Student: The target is a precorrin-2 dehydrogenase/sirohydrochlorin ferrochelatase family protein from Sulfurihydrogenibium azorense.

Target sequence: MNPFPIILNIRDKKFLVIGGGKVATEKIKRLLIFTKNITILSPDLTSELKEIVDKEHLTYISQKYAPELISDYDIIIVAVNDIELQKKIYQYAKKITSYVTL

Starting minibinder: EDFEEKLKKAIVEAIREALENGNEDIEDVPDVDEEEIEIVDIEVDESEDGTFYLVLFKYGDEKFLAIFSKETFEEILS

Tutor: Every structure here, and every rise, fall or tie in binding, is computed rather than measured.

Student: Rate the first trial, L56W+T72V on the binder: helps, hurts, or neutral?

Tutor: It is predicted to help. On binder strand 2, L56 touches only target F34, while the larger W56 also reaches I10, F15 and L31, plausibly filling a hydrophobic patch. In helix 2, V72 gives up threonine's hydrogen bond to target N2. Neither swap is isolated, and both carry forward.

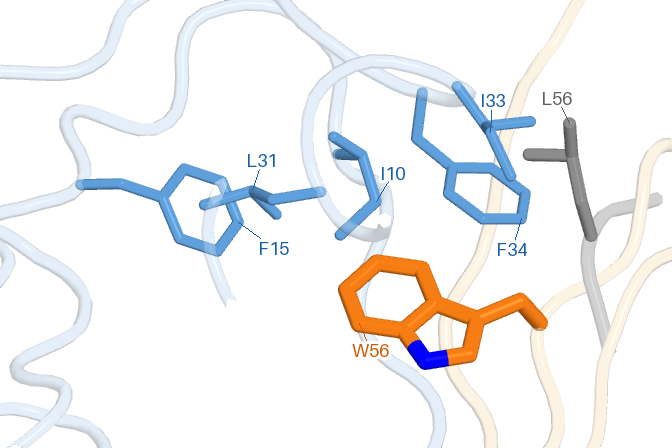
L56W beside target I10, F15, L31 and F34, with the old side chain gray, the new one orange and target residues blue. Only one of the repeated predictions is pictured each time, with dashes for its possible hydrogen bonds; the text follows the consensus of the predictions, so the two can differ.

Student: What verdict would you give S69Y?

Tutor: Neutral; predicted binding is flat. This strand 3 position trades contact with target F4 for M1, apparently an even exchange. We keep serine.

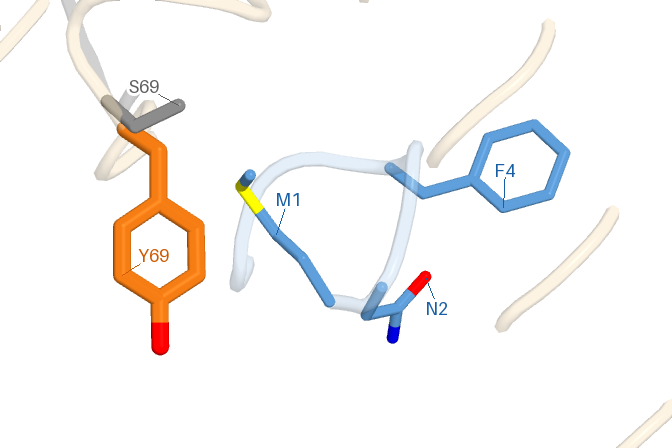
S69Y with target M1, N2 and F4.

Student: So if I introduce K63Y, does binding go down?

Tutor: No, it is predicted to go up. Tyrosine preserves strand 3's backbone hydrogen bond to target I10 and its contact with F34, and also rests against I10. A ring probably suits these nonpolar neighbours better than charged lysine. It joins the best design so far.

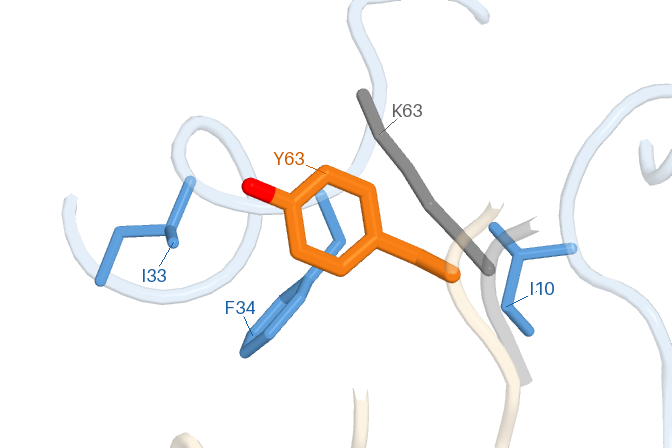
K63Y with target I10, I33 and F34.

Student: Could you help me understand how E62N affects recognition of the target?

Tutor: Predicted recognition looks essentially the same. The shorter, neutral asparagine loses a hydrogen bond to target N9 and a salt bridge to R11, suggesting these add little overall. E62 stays.

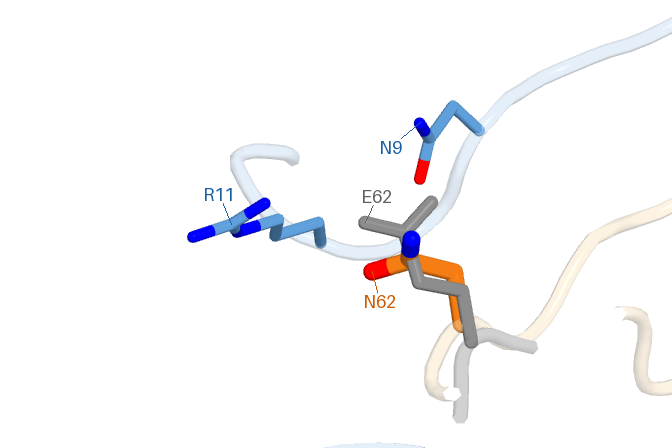
E62N with target N9 and R11.

Student: Rate L65N: helps, hurts, or neutral?

Tutor: It hurts, in the prediction. Strand 3 retains its backbone hydrogen bond to target L8, but the side chains no longer pack together. A polar amide probably fits poorly against that leucine, so L65 stays.

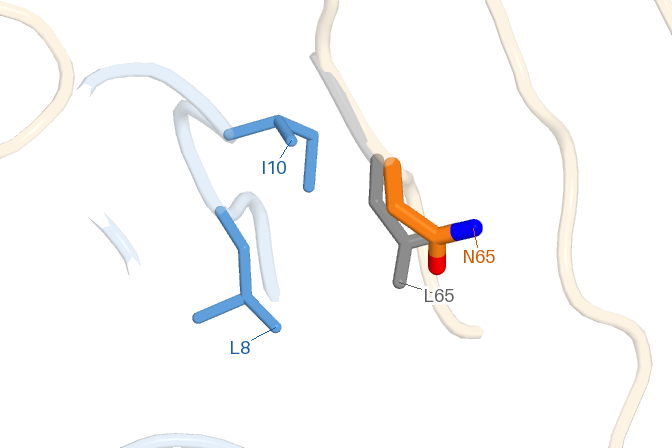
L65N with target L8 and I10.

Student: Your verdict on Y59A+F64Y+I76A?

Tutor: Favourable; predicted binding goes up. Y64 adds target I7 to the L8 and N9 that phenylalanine touches. Binder D25, in a loop, gains backbone pairing with target I7 but loses its salt bridge to K13. Positions 59 and 76 make no lasting target contact before or after, yet could matter indirectly. All three swaps carry forward.

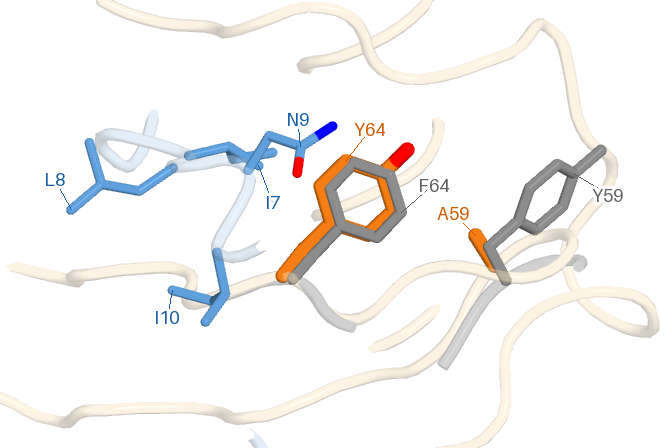
F64Y and Y59A with target I7, L8, N9 and I10.

Student: If I introduce E62Y+Y64R+I67R, does binding go down?

Tutor: Yes, it is predicted to drop sharply. Y62 loses the polar links to target N9 and R11, and R64 loses contact with L8. R64 and R67 hydrogen-bond to target N9 and Y99 respectively, but the binder loop's backbone pairing with I7 disappears. Charges along this largely hydrophobic strand may be costly. We discard the set.

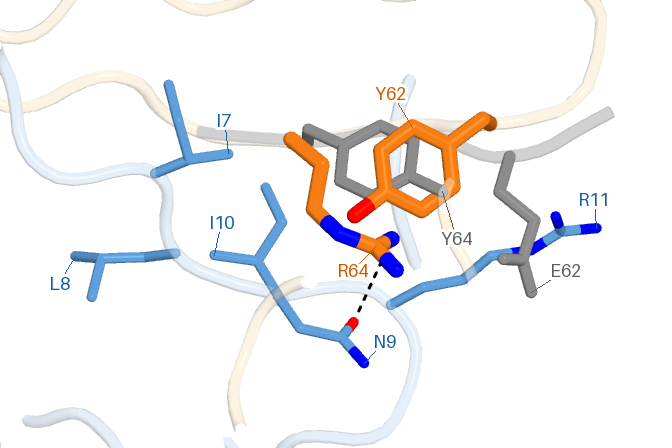
Y64R and E62Y with target I7, L8, N9, I10 and R11.

Student: How does E27K+V29L+W56Y affect recognition?

Tutor: Predicted recognition suffers. In the best design so far, loop residue E27 pairs with target I7's backbone, touches L8, hydrogen-bonds to N9's backbone and forms a salt bridge with K13. Lysine keeps none of this. L29 loses target I7, and the smaller Y56 loses F15 and L31. Any of these could contribute, and none is kept.

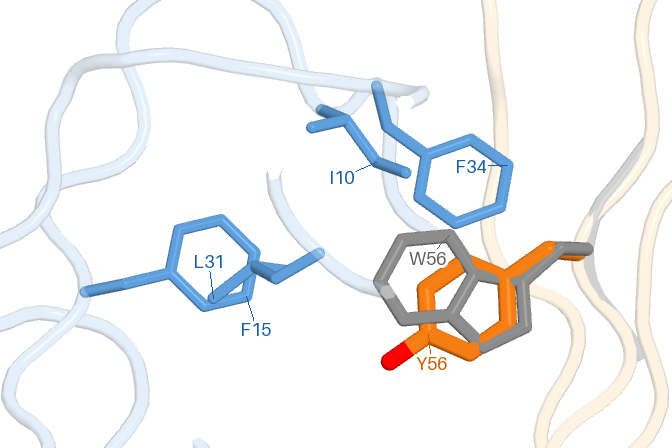
W56Y with target I10, F15, L31 and F34.

Student: Rate E17R+F68W: helps, hurts, or neutral?

Tutor: The pair is predicted to hurt and is dropped. R17 in helix 1 still touches target F4, and W68 still touches P5. Binder A14 loses contact with target F4, but the contacts otherwise explain little.

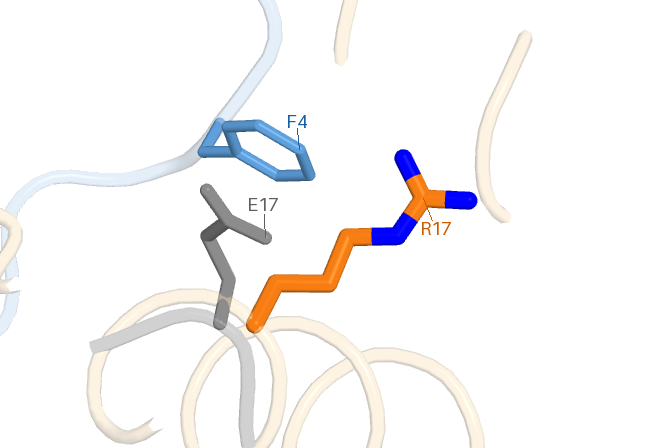
E17R with target F4.

Student: What verdict would you give E27T?

Tutor: Unfavourable; computed binding goes down. Threonine retains none of glutamate's contacts along target I7 to N9 or with K13. Its short, branched side chain may suit this loop poorly. E27 stays.

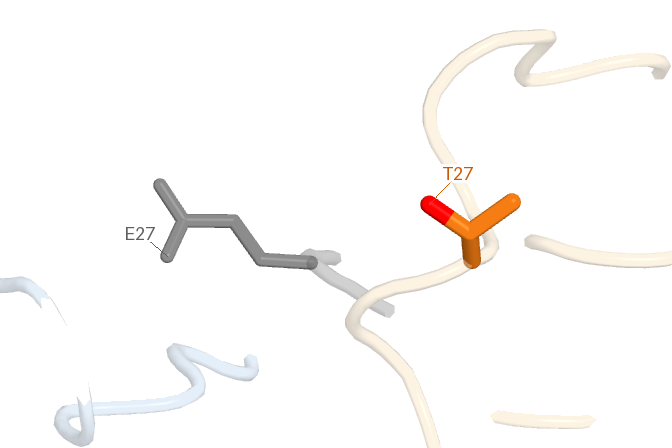
E27T with the old binder laid onto the new pose and no target residue close enough to draw.

Student: So with E27L+E48R+A66S, does binding go down?

Tutor: Yes, steeply in the prediction. Nonpolar L27 only grazes target I7 and L8, losing glutamate's polar links. In another loop, R48 trades a hydrogen bond to target Q91 for contact with K87, a like charge. Position 66 is marginal either way. The blame can't be divided, and we keep none.

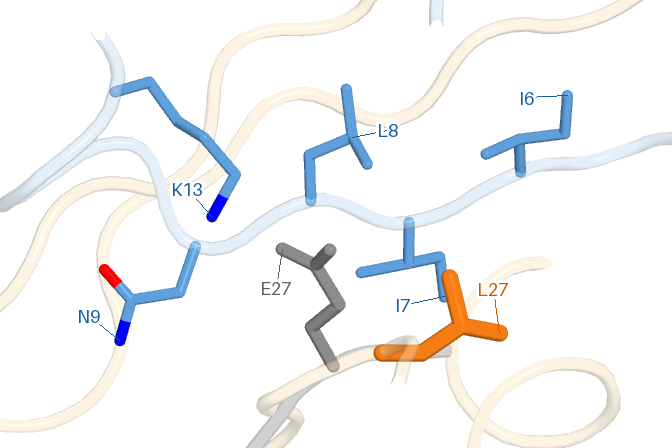
E27L with target I6, I7, L8, N9 and K13.

Student: Help me understand what E27Q+I42V does to recognition.

Tutor: It is predicted to stay about level, so the best design so far stands. Position 42 only brushes target R30 with either residue. Q27 also loses glutamate's firm contacts, so these don't explain the tie. Perhaps a long polar side chain without positive charge suffices here.

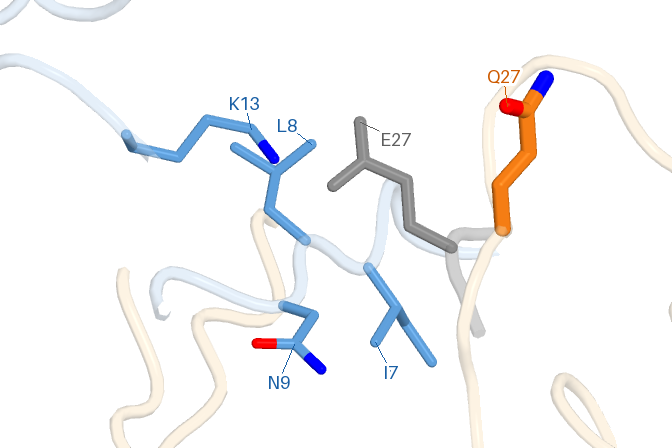
E27Q with target I7, L8, N9 and K13.

Student: Rate I26E+V29I: helps, hurts, or neutral?

Tutor: It is expected to hurt. Both original loop residues lie against target I7. I29 still does, but charged E26 does not, which may weaken the hydrophobic cover there. Neither swap is kept.

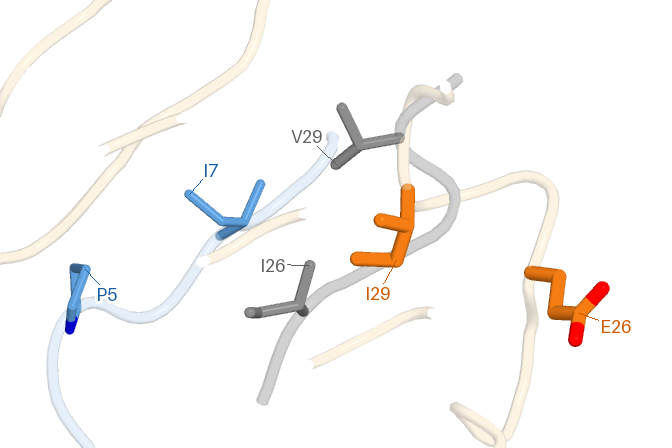
V29I and I26E with target P5 and I7.

Student: Your verdict on N23T+E46D+I67V?

Tutor: Unfavourable; modelled binding falls, so we discard them. Positions 23 and 46 hardly engage the target. V67 retains backbone pairing with target I6 and contact with Y99, and adds F4. Binder A14 and E17 lose target F4, but the cause of the decline is unclear.

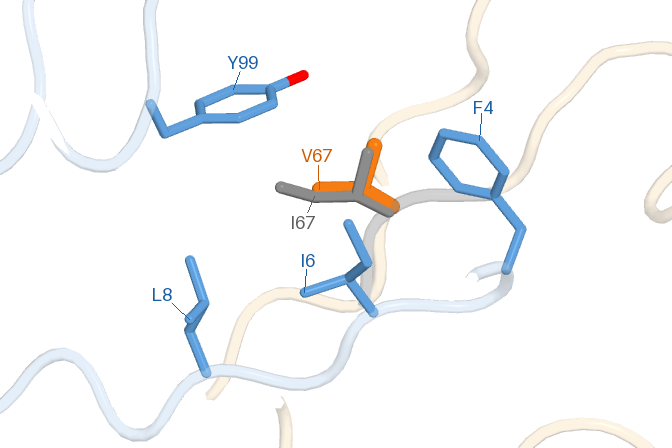
I67V with target F4, I6, L8 and Y99.

Student: If I introduce E43Q+F52K, does binding go down?

Tutor: No, it is predicted to rise. On strand 1, Q43 still lies against target R30, without glutamate's salt bridge. Position 52 has no lasting target contact with either residue. Binder I67 gains packing against target I6 and L8, so the benefit may be indirect. Both swaps carry forward.

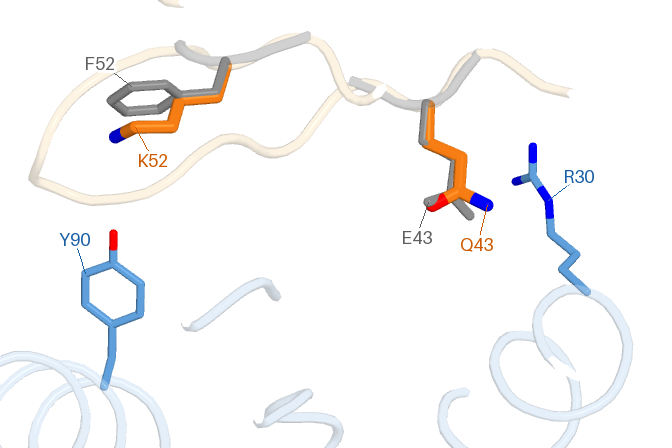
E43Q and F52K with target R30 and Y90.

Student: What is the effect of V40T+D41S on recognition?

Tutor: Predicted recognition suffers. T40 still meets target F34, but brings a hydroxyl to a hydrophobic surface. S41 loses aspartate's salt bridge to target R30, and binder Q43 loses R30 too. Either swap could be responsible, and neither is kept.

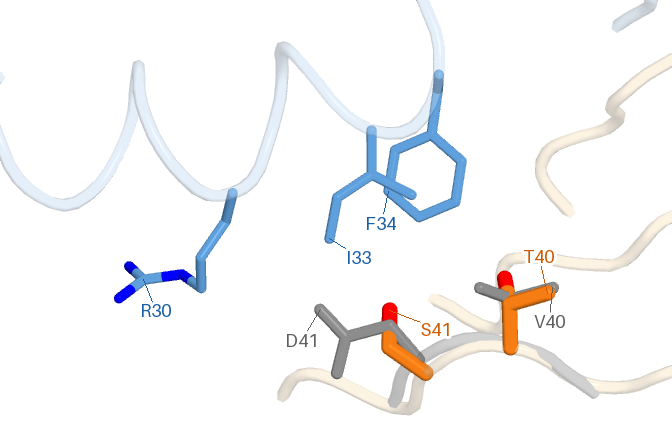
V40T and D41S with target R30, I33 and F34.

Student: Rate W56F+I67Q: helps, hurts, or neutral?

Tutor: It is predicted to hurt badly. The smaller F56 no longer reaches target F15. Polar Q67 keeps its backbone bond to target I6 but loses packing with I6, L8 and Y99, and the binder loop's pairing with I7 goes too. Thinner hydrophobic contact is a likely reason. We reject both.

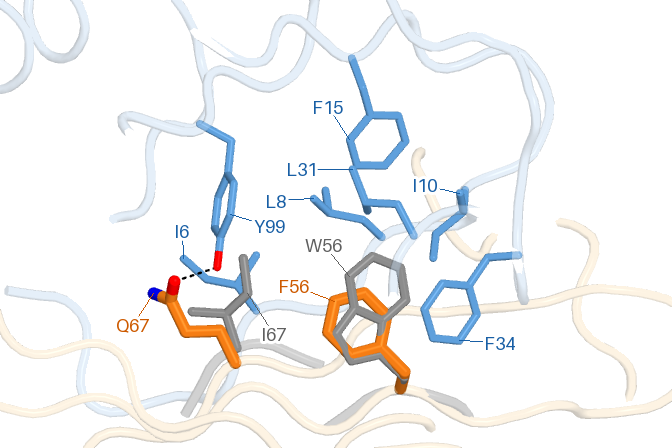
W56F and I67Q with target I6, L8, I10, F15, L31, F34 and Y99.

Student: Which design comes out best overall?

Tutor: The one carrying E43Q+F52K+L56W+Y59A+K63Y+F64Y+T72V+I76A. It is predicted to bind far better than the start, with a confidently modelled interface.

Final sequence: EDFEEKLKKAIVEAIREALENGNEDIEDVPDVDEEEIEIVDIQVDESEDGTKYLVWFKAGDEYYLAIFSKEVFEEALS

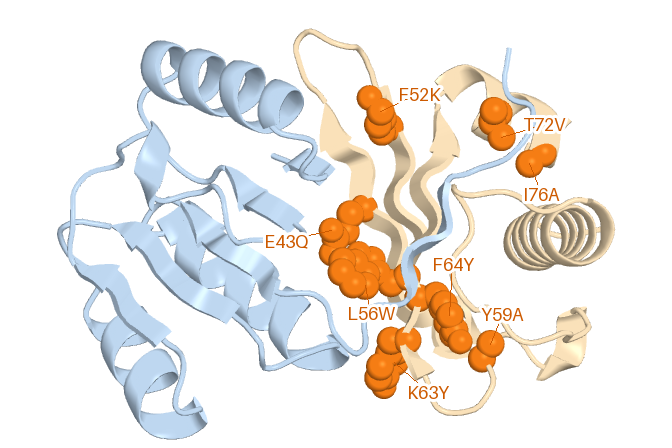
The final complex, with the target pale blue, the binder pale orange and side chains that differ from the start as orange spheres.

Student: What does this target want from a binder?

Tutor: The predictions favour backbone pairing along target I6 to I10, through binder 63, 65 and 67 and loop residues 25 and 27, surrounded by hydrophobic side chains. Single swaps support an aromatic at 63, leucine at 65 and glutamate over threonine at 27, where glutamine also seems tolerated.

Grouped swaps suggest tryptophan at 56 for target I10, F15 and F34, tyrosine at 64, isoleucine at 67, and nonpolar residues at 26 and 29 over target I7. They also support keeping binder V40 against target F34 and D41 against R30.

The predictions argue against polar or charged side chains at 65 and 67, and smaller rings at 56. Salt bridges from 43 and 62 appear dispensable, so the predicted priority is a well-paired strand with close hydrophobic packing.